Designing a helical minibinder against MraZ

A tyrosine lay at one end of the binding site on MraZ, offering a binder both a ring to rest against and a hydroxyl for hydrogen bonding. From there the site ran across a hydrophobic patch bordered by charged residues. The target, a transcriptional regulator from unclassified Deltaproteobacteria, may be represented here by a single domain. All structures and binding effects described were computed, and none was measured.

Target sequence: MPSGRVPKSTGASVRGGENRELGSFMFRGTFEHTLDAKGRISVPRKYREELTEGSEQEVMLTRGLHRCLVLYPMARWAEFEERILTRSQFDLQVIRAKRIFVAGATECPLDGQGRILCPPSMRQYAKLDKDVVWVGQLDTIELWSAEEWERVREAALESSDAEMTFDDTFSAALAQLGL

Starting minibinder: MTAEEIKMQIRLTKVLIAMSKRFKRNIQEVMEENGDSEEDIETVAELGDLIAELKEFLAELKRELAALQ

Backbone model:
């Protein structure tokens, strides 16, 4: 039972732990937080509870397609990599695109207070300042500057149906590509 | 490939092109705001090359689909 500390697909686990580790992460809601001067940000408690139940001690931080960051639980990142390896006819273009999109992807450990350290280049990409917003995206989490989040939300509310549909389709397409 | 498989690859290739263009634009905005870095210059160049390859692949898929008519 030494290595059984994290149920793979089995242990007690067919119901709770196994569901979570089989891509059952359900990050929901919007949480306002603050970036400190050193670039540290607390992960919302509800998200930390999901990560801790999956034995996640770190997350993968990537650049999003909006000016935001995307956090992947390491188990979700592993599934992403596994799906890339099993695709065939389309895979070289997808693999190349994914390498470029996730270039600079950074493992970020959660510290003892449930915080991560956001690298300076990532802060520049997402225009992170003092006020930030965590946005749950079911199996991933997004991190936004509060200003960028508000602007994107207001634009979506004022946009035509075509613009609104395109953004929703974009998110679904990201999921289809494992991004 | 079947016609349905080709149509799916066409759809996904179009999405990949749109995503690559969006990401390239974002990196260019970062460079405008914060100055050029060698890493960002290389990333923009790689995205340009990827977009060109994806467009050529898309054209090939469309020709293959048309040949099944």
């Amino acid at each position: 039972m030494p290595s059984g500390r994290v149920p793979k697909s089995t242990g007690a686990s067919v119901r709770g732990g196994e569901n979570r580790e089989l891509g059952s992460f359900m990050f929901r809601g919007t949480f306002e937080h603050t970036l400190d001067a050193k670039g540290r940000i607390s992960v919302p408690r509800k998200y930390r509870e999901e990560l801790t139940e999956g034995s996640e001690q770190e997350v993968m931080l990537t650049r999003g397609l909006h000016r935001c960051l995307v956090l992947y639980p390491m188990a979700r990142w592993a599934e992403f990599e596994e799906r890339i390896l099993t695709r065939s006819q389309f895979d070289l273009q997808v693999i190349r695109a994914k390498r470029i999109f996730v270039a600079g992807a950074t493992e970020c450990p959660l510290d003892g207070q449930g915080r991560i350290l956001c690298p300076p280049s990532m802060r520049q990409y997402a225009k992170l300042d003092k006020d930030v917003v965590w946005v749950g995206q079911l199996d991933t989490i997004e991190l936004w500057s509060a200003e960028e989040w508000e602007r994107v939300r207001e634009a979506a509310l004022e946009s035509s149906d075509a613009e609104m549909t395109f953004d929703d389709t974009f998110s679904a397409a990201l999921a289809q590509l494992g991004l | 490939m079947t016609a349905e498989e080709i149509k799916m690859q066409i759809r996904l290739t179009k999405v990949l092109i749109a995503m690559s263009k969006r990401f390239k634009r974002n990196i260019q905005e970062v460079m405008e705001e914060n100055g050029d870095s060698e890493e960002d210059i290389e990333t923009v160049a790689e995205l340009g090359d990827l977009i060109a390859e994806l467009k050529e692949f898309l054209a090939e898929l469309k020709r293959e689909l048309a040949a099944l008519q």

The 69-residue binder met the target with two helices. On the first, L12, V15, L16 and M19 covered hydrophobic surface, while F23 and N26 reached that tyrosine, target Y125. The second, bearing L47, L50, E53 and L54, lay along target Q93 to I100. Each step introduced mutations into the template, the best design so far, and was judged against it. Mutations always refer to the binder.

The first step, L12K/V15L, was predicted to strengthen binding. Lysine at 12 kept only target L177 among the leucine's partners. At 15, the valine had touched target A173, whereas the longer leucine reached F166, Q176 and L177. Fuller coverage of this largely nonpolar surface may have driven the gain, although neither mutation was tested alone. This design became the template.

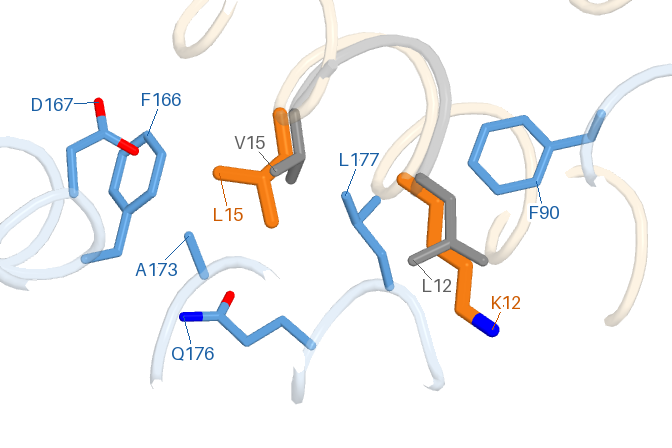
V15L and L12K near target F90, F166, A173, Q176 and L177, with old side chains gray, new ones orange and target residues blue. Here and below, any dashes link polar atoms that lie close in one sampled model; the text counts only contacts that most of the models share.

L15M/N26M was predicted to bind worse. Methionine at 15 lost target F166. Binder N26 had hydrogen bonded to the backbone of target L65 and to Y125; methionine occupied the same area but made neither bond, plausibly leaving those polar groups poorly satisfied. The template was retained.

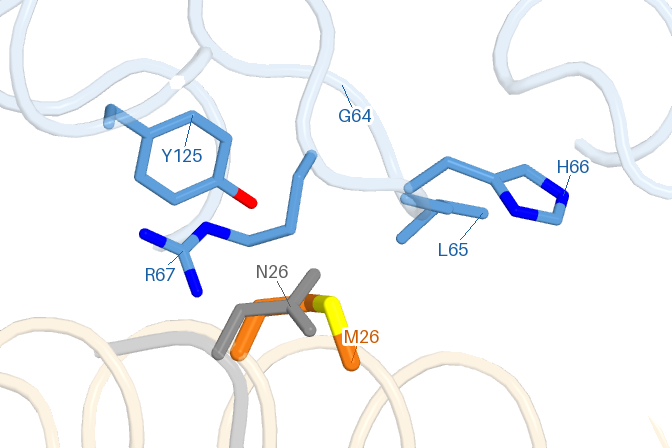
N26M beside target L65, H66, R67 and Y125.

For E46T/E53I, predicted binding was essentially unchanged. Threonine at 46 settled against target I100, which the glutamate had only grazed, while isoleucine at 53 gave up a salt bridge with target R96. The effects may have cancelled, or both may have been small. Neither mutation was kept.

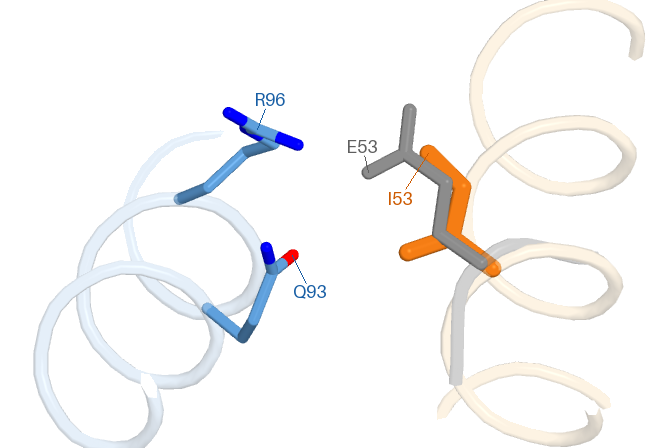
E53I beside target Q93 and R96.

S20I/N26W/V30I was expected to be a much weaker binder and was discarded. No reliable model of the complex emerged, so the contacts offered no explanation. Tryptophan may have been too bulky for the asparagine's niche by target L65 and Y125, but the other mutations could also have contributed.

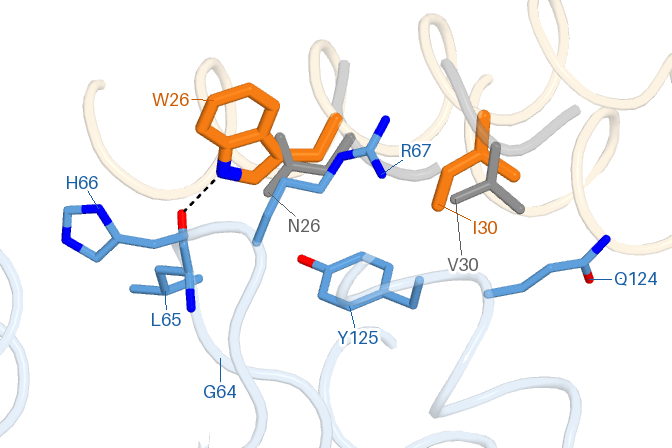
N26W and V30I near target L65, R67, Q124 and Y125.

The predicted effect of K12E/L16Y/E33R was negative. Glutamate at 12 traded contact with target L177 for a salt bridge with R87, and tyrosine at 16 reached target F101 while leaving Q93. Binder E33 had paired with target R67, but arginine found no lasting partner, as might be expected between like charges. The template stood.

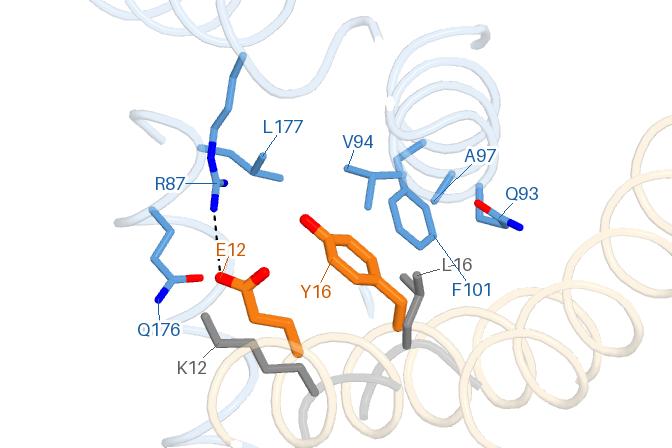
L16Y and K12E near target R87, V94, A97, F101 and L177.

M19I/N26Q/E46I was predicted to weaken binding greatly. Binder M19 had nestled among target L65, F101, F170, A173 and L177; the shorter, branched isoleucine lost F170 and L177. Glutamine at 26 preserved the hydrogen bond to the target backbone but not the one to Y125. Isoleucine at 46 gained target I100, apparently too little compensation, and the variant was dropped.

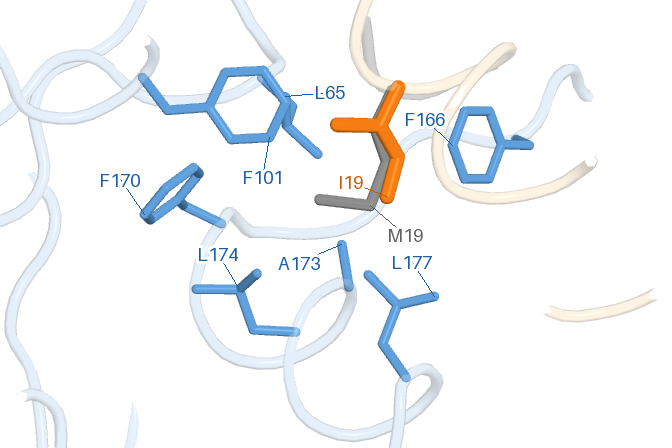
M19I among target L65, F101, F170, A173 and L177.

With M19L/E29W, the design was predicted to bind worse and was set aside. Like isoleucine, leucine at 19 fell short of target F170 and L177, suggesting that this pocket suited methionine's long, flexible chain. Tryptophan at 29 replaced a salt bridge to target R67 with only a glancing contact.

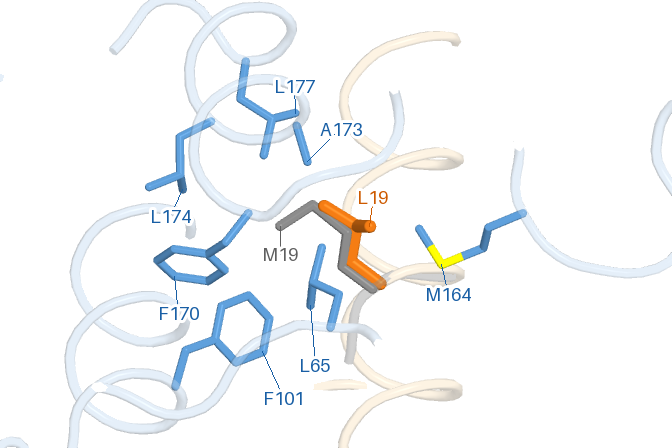
M19L among target L65, F101, F170, A173 and L177.

L15M/N26E had a strongly negative predicted effect and was not adopted. Methionine at 15 again lost target F166, and glutamate at 26 made neither of the asparagine's hydrogen bonds. The variant differed from L15M/N26M only at 26, so glutamate was the less favorable replacement there. A charged group unable to donate hydrogen bonds was probably costly to bury, even near target R67.

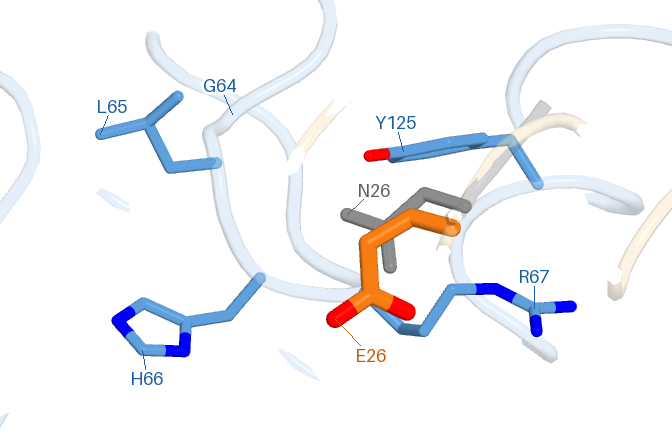
N26E beside target L65, H66, R67 and Y125.

L16N/L50E was predicted to bind about as well as the template, which remained in place. Leucine at 16 had rested on target Q93, V94 and A97, whereas asparagine hydrogen bonded to the side chain and backbone of Q93. Glutamate at 50 lost target A97 but formed a salt bridge with R96. The new polar interactions seemed to offset the lost packing.

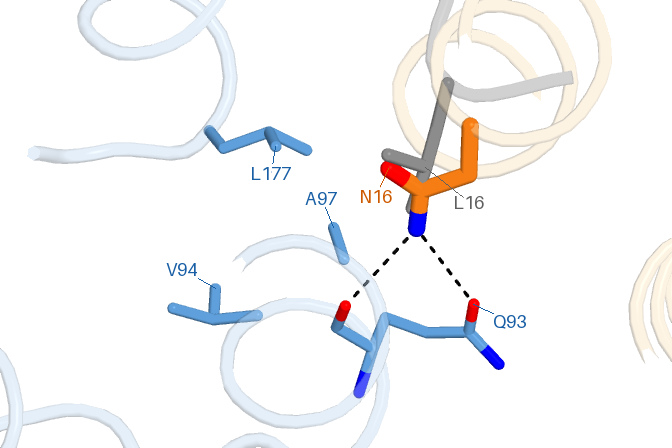
L16N near target Q93, V94, A97 and L177.

T13R/I27N was expected to be a stronger binder. Threonine at 13 had made no persistent contact, but arginine was long enough to form a salt bridge with target D91 and a hydrogen bond with Q93. Position 27 barely met the target with either residue. Elsewhere, binder F23 gained target G64 and F170 while losing Y125. The arginine was the likelier source of the gain, and both mutations entered the template.

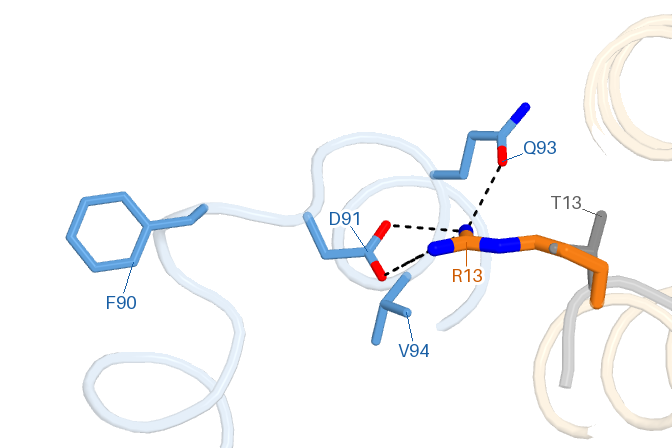
T13R near target F90, D91, Q93 and V94.

L16N/R22T was predicted to weaken binding. In this template, binder L16 lay against target V94 and L177, and asparagine gave up both without forming its earlier hydrogen bonds to Q93. Threonine at 22 maintained contact with target L65, but binder R13 lost its bridge to target D91. The same mutation could evidently behave differently with different neighbors. The pair was rejected.

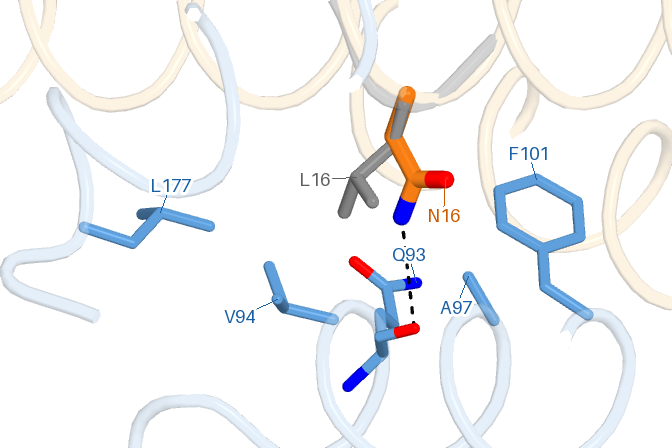
L16N near target Q93, V94, A97 and L177.

For L16F/E53R, the predicted effect was negative, and the template was kept. Phenylalanine at 16 left target V94 and spread over A97, F101, L177 and L179. Arginine at 53 lost the salt bridge to target R96 and a backbone hydrogen bond to Q93, though binder D49 took up pairing with R96. Binder F23 also lost target G64 and L65, so the larger ring may have disturbed the helix's seating.

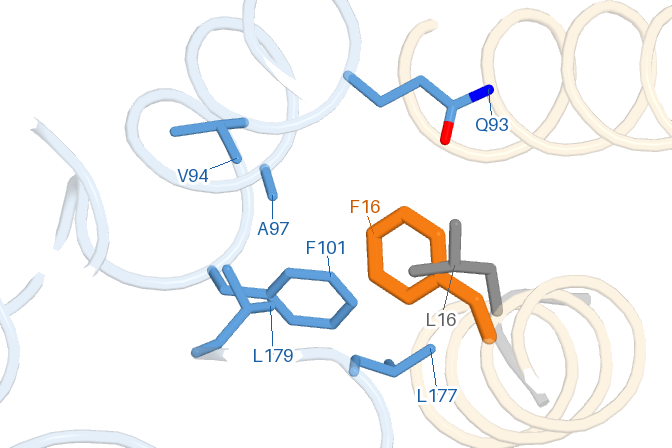
L16F among target V94, A97, F101, L177 and L179.

K12L/E29R/N34H was predicted to bind better. Restoring leucine at 12 sacrificed a salt bridge the lysine had by then formed with target D91, but retained V94 and L177 and added L179. Binder L15 shifted onto target A173 and L174, and binder F23 regained Y125. Arginine at 29 lost the bridge to target R67, while histidine at 34 touched Q124 as asparagine had. Improved hydrophobic packing may have outweighed the lost charge pairs. All three mutations joined the template.

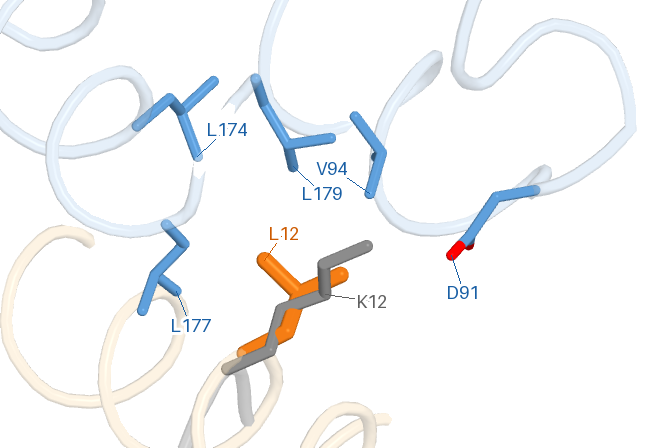
K12L near target D91, V94, L177 and L179.

L12M/R13N/E33P was predicted to bind far worse and was abandoned. The complex could not be modelled with confidence, leaving the cause uncertain. The mutations removed the binder side chains that paired with target D91 and R67, and proline, which lacks a backbone amide hydrogen, could have disrupted the first helix.

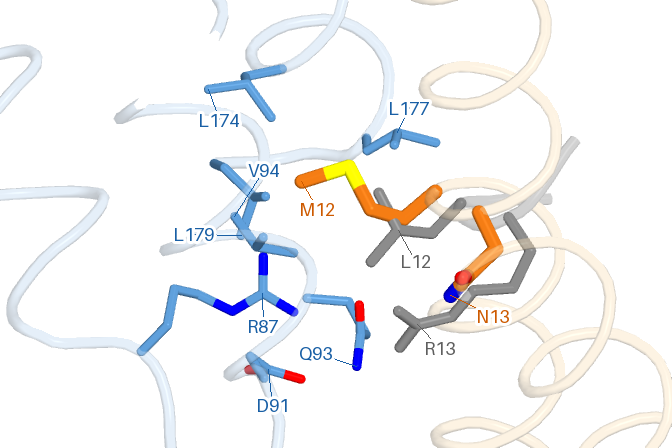
L12M and R13N near target D91, Q93, V94, L177 and L179.

A large loss of binding was predicted for L15F/F23Q/L47V, which was not kept. No dependable bound structure was obtained. Glutamine removed the ring that had lain against target R63, F101 and Y125, though crowding by phenylalanine at 15 or the shorter reach of valine at 47 could also have mattered.

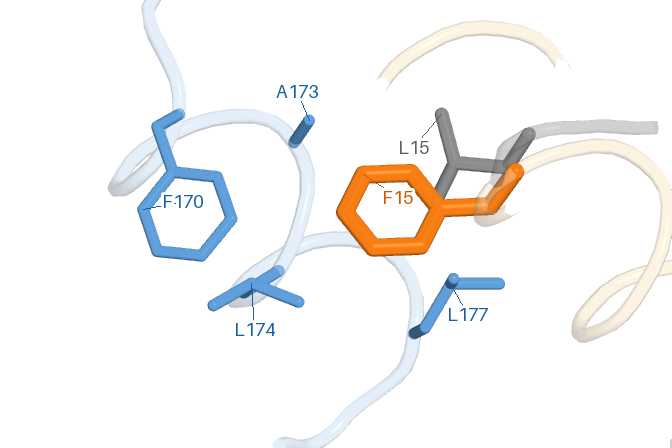
L15F near target F170, A173, L174 and L177.

F23D/L54A was expected to be a far weaker binder and was discarded. Its placement on the target was also uncertain. Aspartate put a small, charged group where an aromatic ring had been, and alanine shortened a side chain that had touched target Q93. Together with F23Q, this suggested a need for nonpolar bulk at 23, without isolating that position.

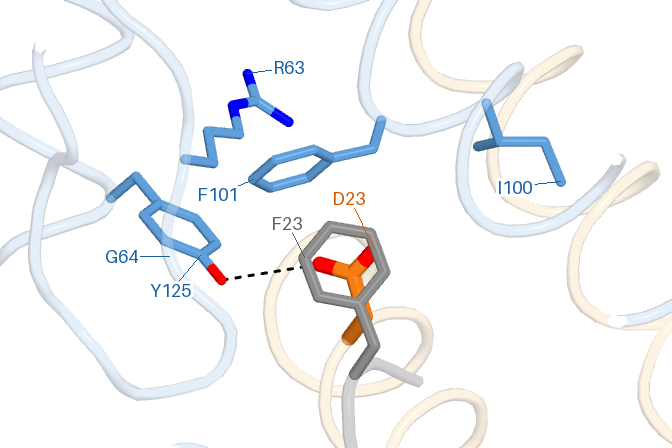
F23D near target R63, F101 and Y125.

The predicted effect of R13T/M19L was strongly negative. Threonine at 13 gave up both target D91 and Q93, while leucine at 19 lost target F101 and F170. Binder L15 also came away from target A173 and L174. Loosening a polar anchor and the central pocket together probably accounted for the size of the loss. The template was unchanged.

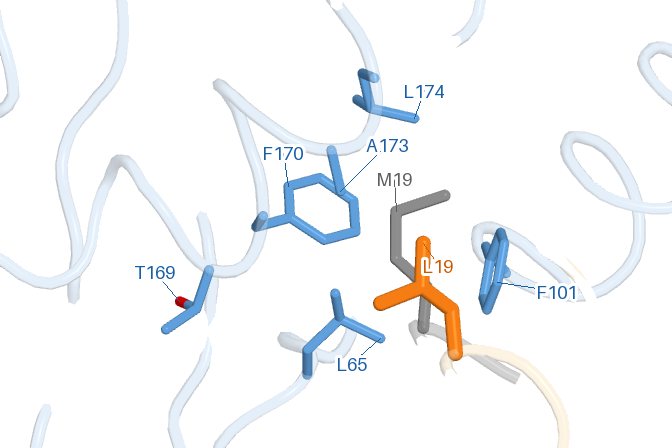
M19L among target L65, F101, F170 and A173.

R13K/D49Y was predicted to weaken binding and was not carried forward. Lysine preserved the salt bridge to target D91 but lost the hydrogen bond to Q93, and tyrosine at 49 only brushed target R96, as aspartate had. Arginine's broad guanidinium group thus seemed to supply more than charge alone.

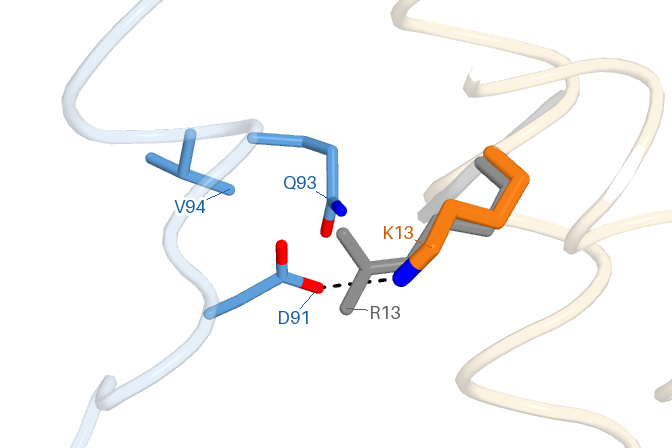
R13K near target D91, Q93 and V94.

The best design overall was the template left by K12L/E29R/N34H. It differed from the start by T13R/V15L/I27N/E29R/N34H, had a confidently modelled interface, and was predicted to bind far better.

Final minibinder: MTAEEIKMQIRLRKLLIAMSKRFKRNNQRVMEEHGDSEEDIETVAELGDLIAELKEFLAELKRELAALQ

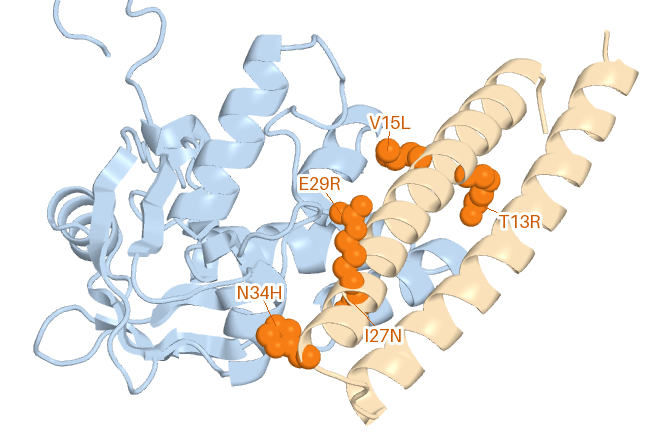
The whole final complex, with the target pale blue, the binder pale orange and side chains that differ from the start shown as orange spheres.

The predictions favored a first helix with a closely fitted hydrophobic face: leucines at 12, 15 and 16 over target V94, A173, L174, L177 and L179, methionine at 19 reaching target F101 and F170, and phenylalanine at 23 against target F101 and Y125. Around this face they favored specific polar partners: arginine at 13 for target D91 and Q93, asparagine at 26 for the target L65 backbone and Y125, and glutamate at 33 for target R67. The second helix added leucines along target Q93 to I100 and appeared more tolerant, as did the salt bridge from binder position 29.

The predictions disfavored designs with branched residues at 19, polar residues at 23, aromatic rings at 16, or any of the tested replacements at 13, 26 and 33 for those polar partners. Because mutations were always made in groups, these preferences were inferred from recurring patterns and remained hypotheses for experiment.